# Side-chain edits in a minibinder against a tail fiber assembly protein

The target is a tail fiber assembly protein from Enterobacterales, or possibly one domain of it. The site lies near the N-terminus of the sequence and combines helices, strands and the loops between them. The binder has 73 residues in three helices.

Target sequence: AGAWPENAASVSDEVMAVYSQYPPKEKMLGTDKNGYPVWVDIPALSAKQLVAQAGQMQRELRTEAESEICWRQDAVDSGIASAEEINALAEWKKYRVLLMRVDISKAPDIEWPVKYE

Starting binder: SMLDRIVQRRLREMRRAFSGTKDLRRRIKILRKFIRFLRRMLKKVKDPELRRRIRSKIQLSQMLIRMFQEALQ

The two are predicted to dock like this:
């Protein structure tokens, strides 16, 4: 702040050269107490936070699968489903089963099932 | 990736223009143009890693603009 006006061009040349590059390993862009850019450590997540994050992901994926299943099941029940819709329904149901078998307590070492597309 | 290469080329072009002037008002204009480009790229890019790098470049550009605006007051 104090030296900004006099040396702004020179300081910003150095700032640009350093901080426009790819971050160093395990670092991200931050701001120091004076407003200058600085490389900071990426925060580590605790085991509990990692399990919570995985649980949230599992719920989101389940909700998506249930939505894709629901309307295709309606089409089948109504007798108007296409062959593609019947096949996709089977694949989404398989995906949902595999998804519910995921053990999130093993986060971050989780193998997520491959989503039907 | 192709989108990554496009971003890297534009970064190099921005840096050349930036280093080619010491005028802080010109530098603000250069950075604002770059931010507009980066925001357009965020509409296209889906790769989380590339998105993080783009947001970091926007953040850096905004920090520099604020520095220059304070210096010009």
């Amino acid at each position: 702040a104090g030296a900004w006006p006099e040396n702004a061009a020179s300081v910003s040349d150095e700032v640009m050269a350093v901080y426009s590059q790819y971050p160093p390993k395990e670092k991200m862009l931050g701001t120091d107490k004076n407003g200058y850019p600085v490389w900071v450590d990426i925060p580590a997540l605790s085991a509990k936070q990692l399990v919570a994050q995985a649980g949230q992901m599992q719920r989101e994926l389940r909700t998506e699968a249930e939505s894709e299943i629901c309307w295709r099941q309606d089409a089948v029940d109504s007798g108007i489903a296409s062959a593609e819709e019947i096949n996709a329904l089977a694949e989404w149901k398989k995906y949902r089963v595999l998804l519910m078998r995921v053990d999130i307590s093993k986060a971050p070492d989780i193998e997520w099932p491959v989503k039907y597309e | 990736s192709m989108l990554d290469r496009i971003v890297q080329r534009r970064l190099r072009e921005m840096r050349r223009a930036f280093s080619g002037t010491k005028d802080l008002r010109r530098r603000i204009k250069i950075l604002r143009k770059f931010i507009r480009f980066l925001r357009r790229m965020l509409k296209k890019v889906k790769d989380p890693e590339l998105r993080r790098r783009i947001r970091s470049k926007i953040q850096l550009s905004q920090m520099l603009i604020r520095m220059f605006q304070e210096a010009l007051q």

Every structure and every effect on binding described here comes from computation, not from experiment. Each variant is built on and compared with the parent, meaning the best design up to that point. Edits always refer to the binder.

## 1. Q59T+L60F+M63S

This variant is predicted to impair binding severely. In the parent's third helix, Gln59 rests on target Leu29, Leu60 on target Tyr19 and Ser20, and Met63 on target Thr31 and Pro37. Shortening two of these side chains and enlarging the one between them leaves no reliable pose, and the edits' separate effects are unknown.

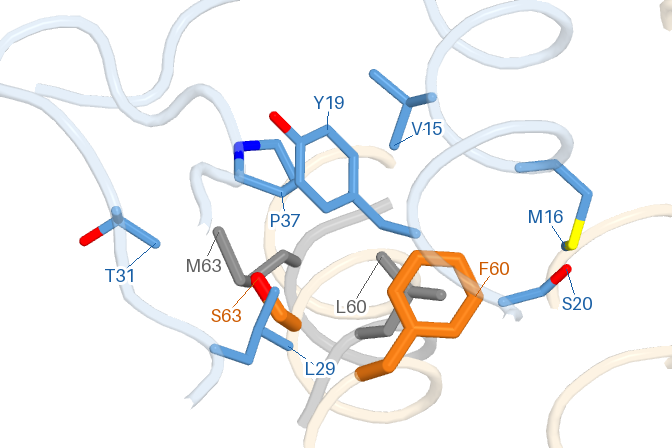
L60F and M63S near target Tyr19, Ser20, Thr31 and Pro37, with old side chains in gray, new ones in orange and target residues in blue. Here and below, any dashes link polar atoms that lie close in one sampled model; only those that persist from model to model count as bonds in the text.

## 2. F18W+L64F+A71L

The variant comes out behind in the prediction. Trp18 keeps the packing on target Ser12 and Met16 and adds a hydrogen bond to target Asp13. Phe64 also reaches that methionine, while Leu71 only grazes the surface. However, binder Leu24 leaves target Ala8 and Ala9, and contacts around target Tyr22 rearrange. The added bulk may shift the binder out of its fit.

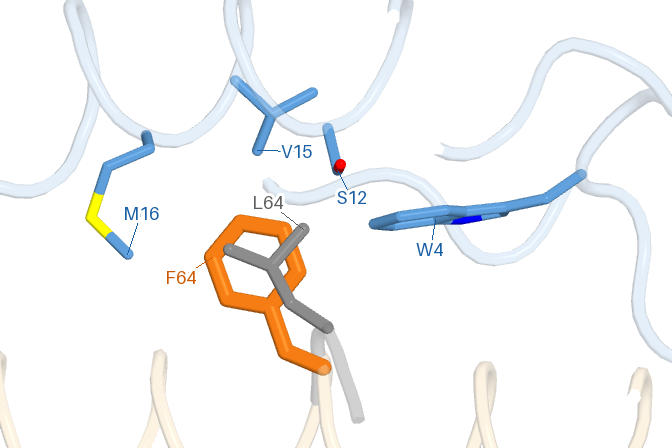
L64F beside target Trp4, Ser12, Val15 and Met16.

## 3. L24F

The edit is predicted to be neutral, so the parent stays. Phenylalanine covers target Ala8 and Ala9 as leucine does, although binder Arg27 loses its hydrogen bond to the backbone of the latter. This small nonpolar patch seems to accept a ring without rewarding it.

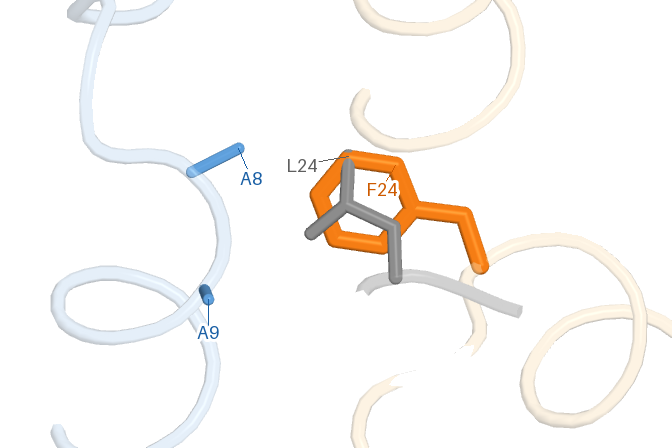
L24F next to target Ala8 and Ala9.

## 4. S56N+K57L+L60K

The predicted effect is strongly negative, and the binder's placement becomes uncertain. Parent Ser56 and Lys57 only brush the target, whereas Leu60 sits against target Tyr19 and Ser20. Putting a charge into that packed position is the likeliest problem, though it is not tested alone.

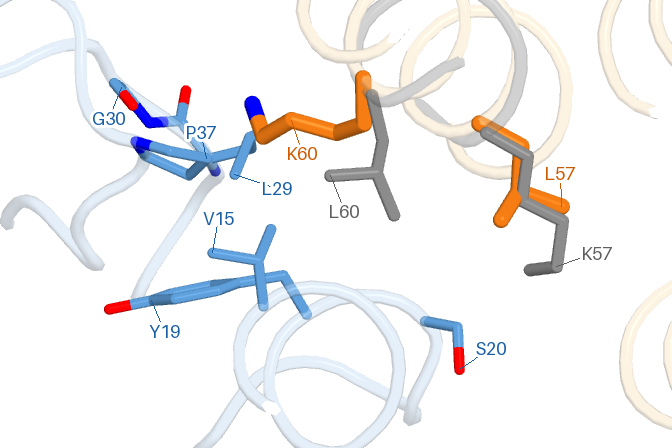
L60K and K57L, laid onto the parent's pose, near target Tyr19, Ser20 and Leu29.

## 5. L11F+L31I+M63L

The modelled interface deteriorates. Phe11 settles onto target Ser20, Ile31 gives up a faint contact with target Met16, and Leu63 adds target Leu29 to its existing partners, Thr31 and Pro37. Binder Gln59 even gains a hydrogen bond to the backbone of that leucine. The contacts mostly look like gains and do not explain the result.

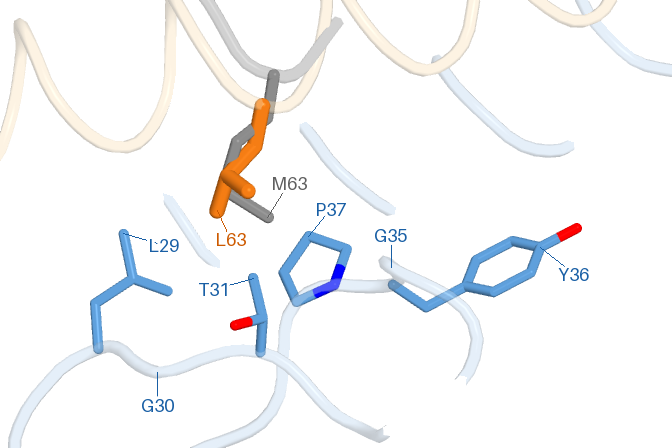
M63L among target Leu29, Thr31 and Pro37.

## 6. L64H

This single edit is predicted to be highly deleterious. Leu64 packs against target Ser12 and Val15 in the parent, and with histidine no dependable complex emerges. A rigid, polar ring probably suits this spot poorly, since its nitrogens need hydrogen-bond partners that a valine side chain cannot offer.

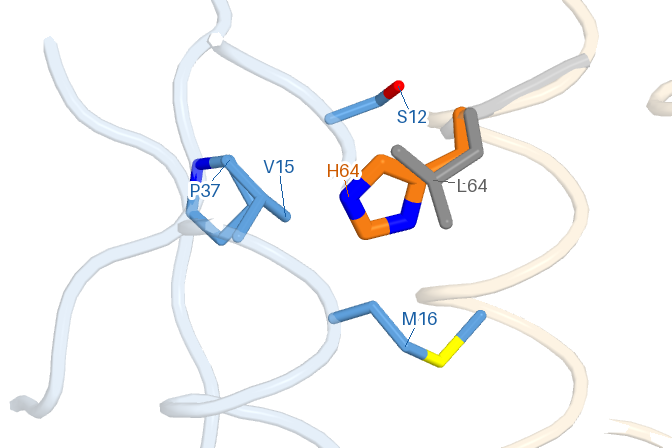
L64H, superimposed on the parent's pose, near target Ser12, Val15 and Met16.

## 7. Q59V

The variant falls far behind in the prediction. Gln59 lies against target Leu29, so a hydrophobic replacement might seem suitable, yet the binder no longer docks convincingly. Valine is shorter and branches at the beta carbon, which is less favorable in a helix. Either feature could matter, and the threonine in variant 1 shares both.

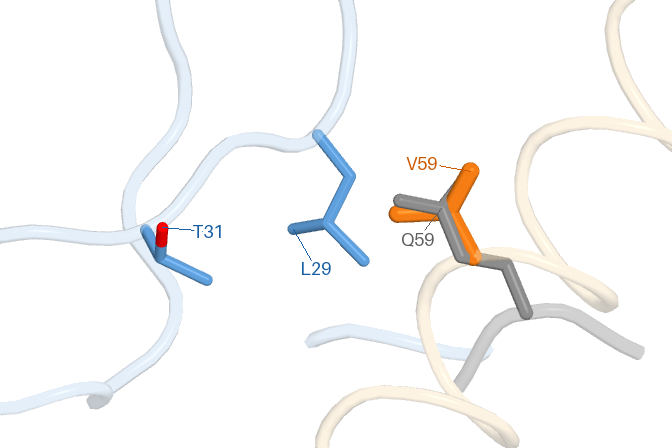
Q59V beside target Leu29 and Thr31.

## 8. R27M+L64T

Together these edits are predicted to impair binding sharply. Arg27 forms a salt bridge with target Asp13 and hydrogen bonds to target Ser12 and the Ala9 backbone, which methionine cannot reproduce. Thr64 offers less nonpolar surface to target Val15 than leucine does. Either change could account for the lack of a well-defined pose.

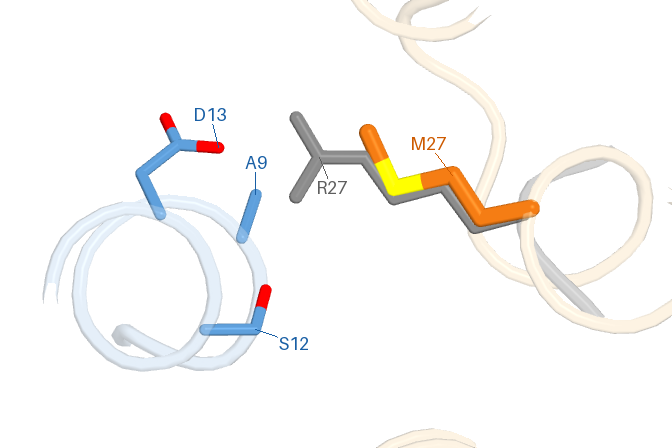
R27M, placed on the parent's pose, near target Ala9, Ser12 and Asp13.

## 9. L24V

The predicted effect is negative. Leucine reaches target Ala8 and Ala9, but valine makes no lasting contact with the target. It is just as nonpolar in character, so the likely problem is reach: alanines protrude very little, and the binder has to span the gap.

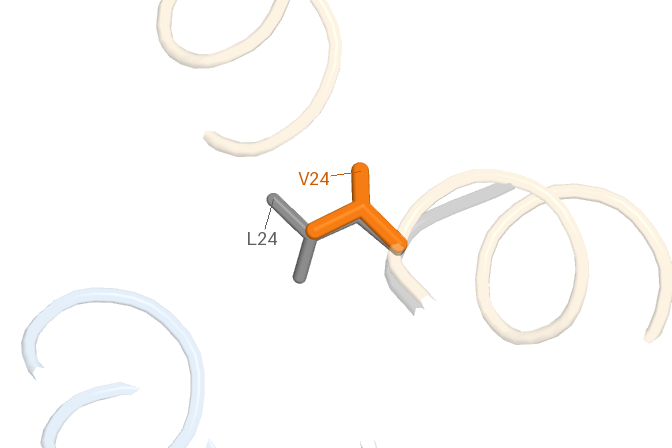
L24V, with the parent laid onto the new pose and no target residue close enough to draw.

## 10. L24N

Asparagine here is predicted to be deleterious. It too fails to hold the contact with target Ala8 and Ala9, probably because a polar amide is a poor match for methyl groups. Taken together, the leucine, phenylalanine, valine and asparagine results suggest that position 24 needs both length and hydrophobicity.

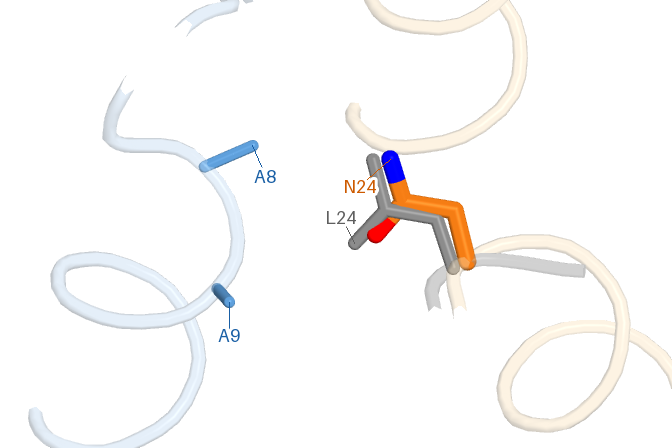
L24N near target Ala8 and Ala9.

## 11. R27W+R53V

This pair comes out well behind in the prediction, with no trustworthy binding pose. Tryptophan removes the positive charge facing target Asp13, and valine shortens the side chain that rests on target Tyr22. Opposite ends of the interface change at once, so neither edit can be singled out.

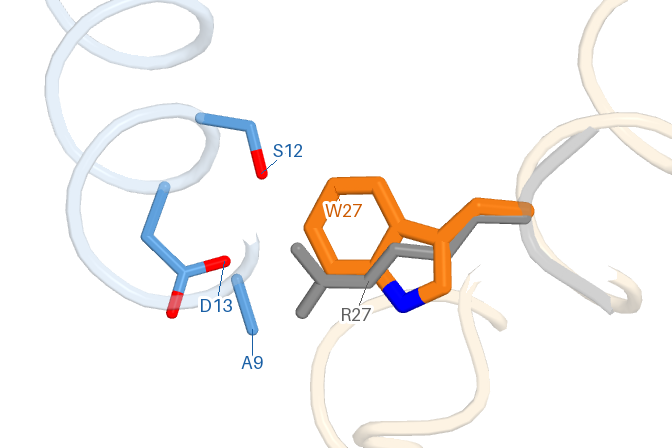
R27W, overlaid on the parent's pose, beside target Ala9, Ser12 and Asp13.

## 12. R27K

The edit is predicted to improve binding, and this variant becomes the parent. Lysine keeps the salt bridge to target Asp13 and packs on target Ala9, giving up arginine's hydrogen bonds to that alanine and to target Ser12. Binder Lys22 also loses its salt bridge to the aspartate, and binder Arg15 its hydrogen bond to target Ser20. These losses leave the gain partly unexplained, though the slimmer cation may simply fit better.

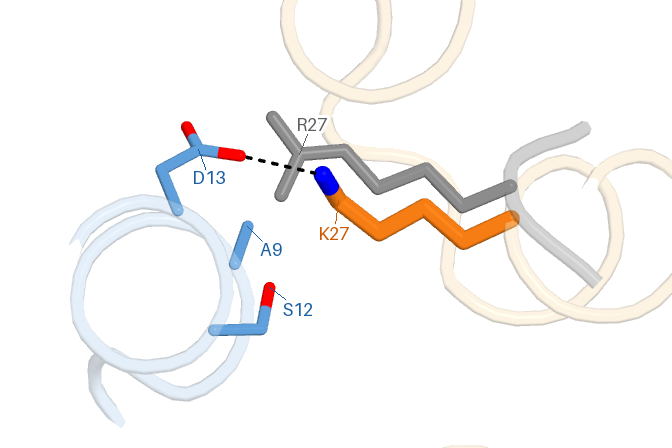
R27K facing target Ala9, Ser12 and Asp13.

## 13. A71Y

Predicted binding is essentially unchanged, and the edit is not kept. Ala71 has no persistent contact in the parent. Tyrosine just skims target Trp4 and Pro5, while binder Phe68 picks up packing on the tryptophan. There seems to be room for a ring here, but little benefit in this setting.

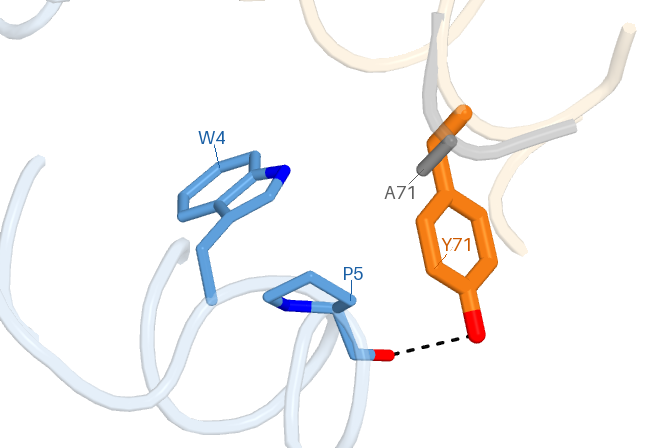
A71Y near target Trp4 and Pro5.

## 14. F18Y+L60F+L64F

The modelled interface deteriorates badly, and the docking becomes unreliable. In the parent, Phe18 covers target Ser12 and Met16, Leu60 meets target Tyr19, Ser20 and Pro37, and Leu64 touches target Val15. Two new rings a helical turn apart may overcrowd this area, although the added hydroxyl at position 18 could also contribute.

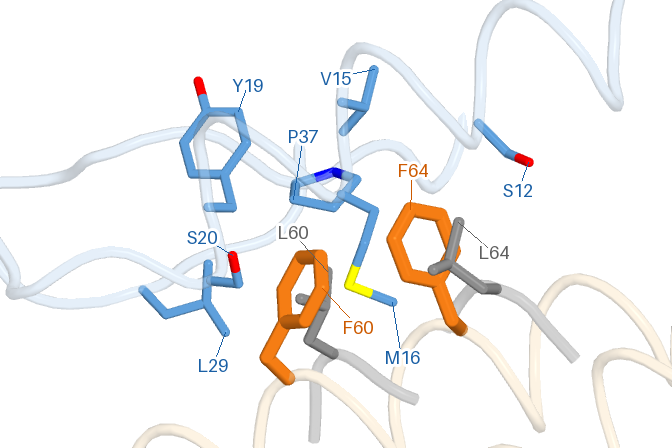
L60F and L64F among target Val15, Met16, Tyr19, Ser20 and Pro37.

## 15. L60K+M63E

The predicted effect is again large and negative, with no credible pose. Leu60 and Met63 both pack on target Pro37, in a patch that also includes Tyr19 and Thr31. Lysine and glutamate can pair along a helix, but burying them against this uncharged surface would probably cost too much in lost hydration.

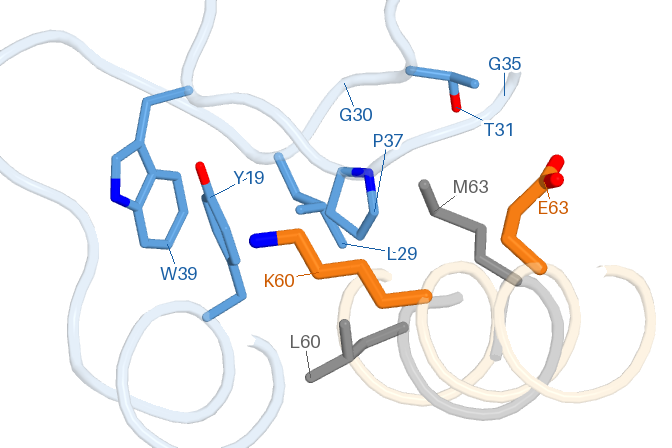
L60K and M63E, laid onto the parent's pose, near target Tyr19, Leu29, Thr31 and Pro37.

## 16. L24V+L64D

This combination is predicted to be severely deleterious, and the model cannot place the binder with confidence. Valine at position 24 has already lost contact with target Ala8 and Ala9 in variant 9, with a milder penalty. The larger drop here points to Asp64, which puts a carboxylate where leucine meets target Val15, though the parents differ.

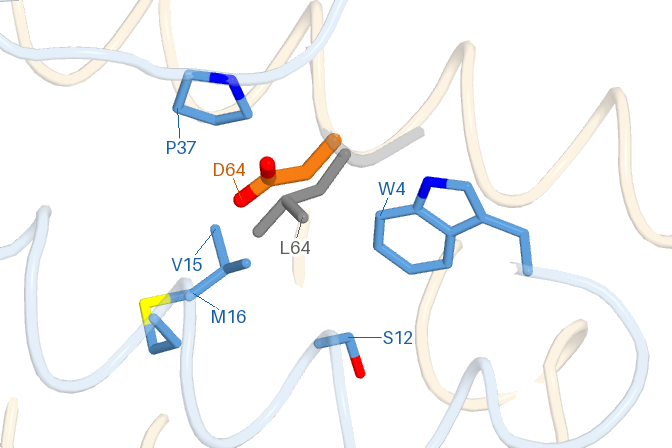
L64D, superimposed on the parent's pose, near target Val15, Met16 and Pro37.

## 17. R52F+M67I

The variant comes out ahead in the prediction, and both edits are carried forward. Arg52 has no stable contact, whereas Phe52 packs on target Met28, a favorable pairing of an aromatic ring with a sulfur-containing side chain. Ile67 keeps methionine's contacts with target Trp4 and Tyr36. The new ring contact is a plausible source of the gain, but neither edit is tested alone.

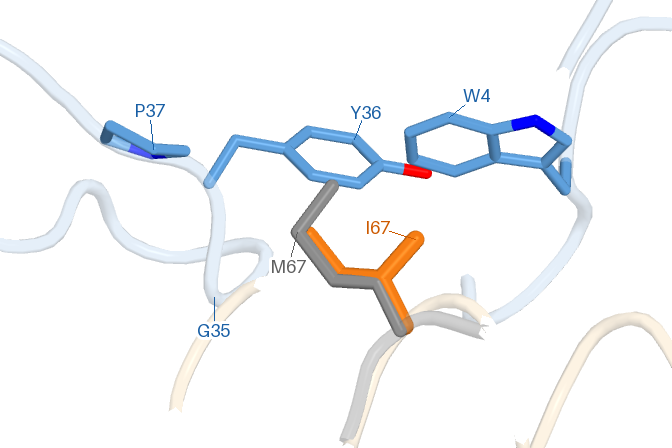
M67I beside target Trp4, Tyr36 and Pro37.

## 18. R53Y+K57L+A71Y

The modelled interface improves, and all three edits are kept. Arg53 packs only on target Tyr22, while Tyr53 lies along target Ser20, Gln21 and Tyr22 and hydrogen-bonds to the serine's backbone. Leu57 packs on that serine, which lysine only brushes. Tyr71 now rests on target Ala8 and hydrogen-bonds to target Tyr36.

Nearby, binder Asp4 replaces binder Glu49 as the hydrogen-bond partner of target Tyr22, and Phe52 reaches target Pro23, while Leu24 loses target Ala8. Credit cannot be divided: A71Y is neutral alone on an earlier parent, and K57L also appears in variant 4, alongside L60K.

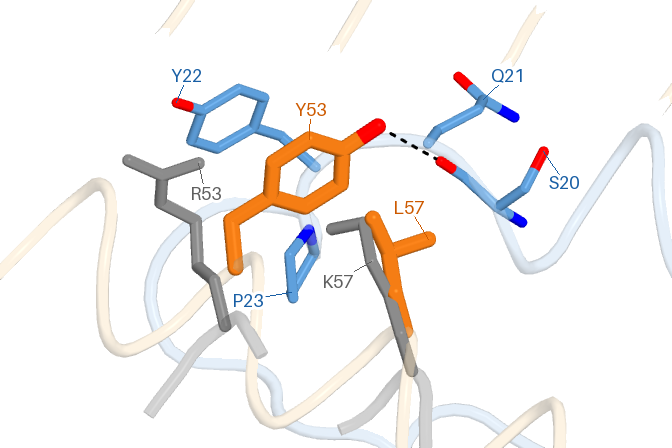
R53Y and K57L along target Ser20, Gln21, Tyr22 and Pro23.

## The resulting design

The best design is variant 18, which carries R27K+R52F+R53Y+K57L+M67I+A71Y. It comes out far ahead of the starting binder in the prediction, and its interface is modelled with confidence.

Final binder: SMLDRIVQRRLREMRRAFSGTKDLRRKIKILRKFIRFLRRMLKKVKDPELRFYIRSLIQLSQMLIRIFQEYLQ

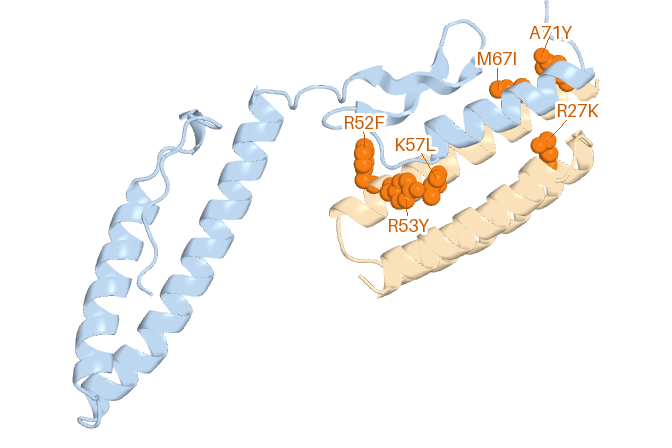
The whole final complex, with the target in pale blue, the binder in pale orange and side chains that differ from the start as orange spheres.

## What this target wants from a binder

The predictions favor keeping the middle of the binder's third helix as it starts: Gln59 against target Leu29, Leu60 against target Tyr19, Ser20 and Pro37, and Met63 across target Leu29, Thr31 and Pro37. Leu64 also seems worth keeping, although it is not among the final design's contacts. Every variant that alters one of these positions falls behind, but only Q59V and L64H are tested alone.

Along the target's helical face, the models favor a positive charge at binder position 27 opposite Asp13, with lysine ahead of arginine. Position 24 appears to need a nonpolar side chain with the reach of leucine or phenylalanine. Binder Met14, Arg15 and Phe18 cover target Met16 in both the starting and final designs.

The remaining predicted gains come with nonpolar and aromatic side chains around the core: Phe52 on target Pro23 and Met28, Tyr53 and Leu57 around target Ser20, and Ile67 and Tyr71 on target Tyr36. These are supported as groups of edits, not individually.

The predictions argue against charges or extra aromatic bulk at positions 60 and 64, polar replacements at 63 and 64, short branched residues at 24 and 59, and probably loss of the charge at 27. They favor extending the edges of the interface while leaving its center intact.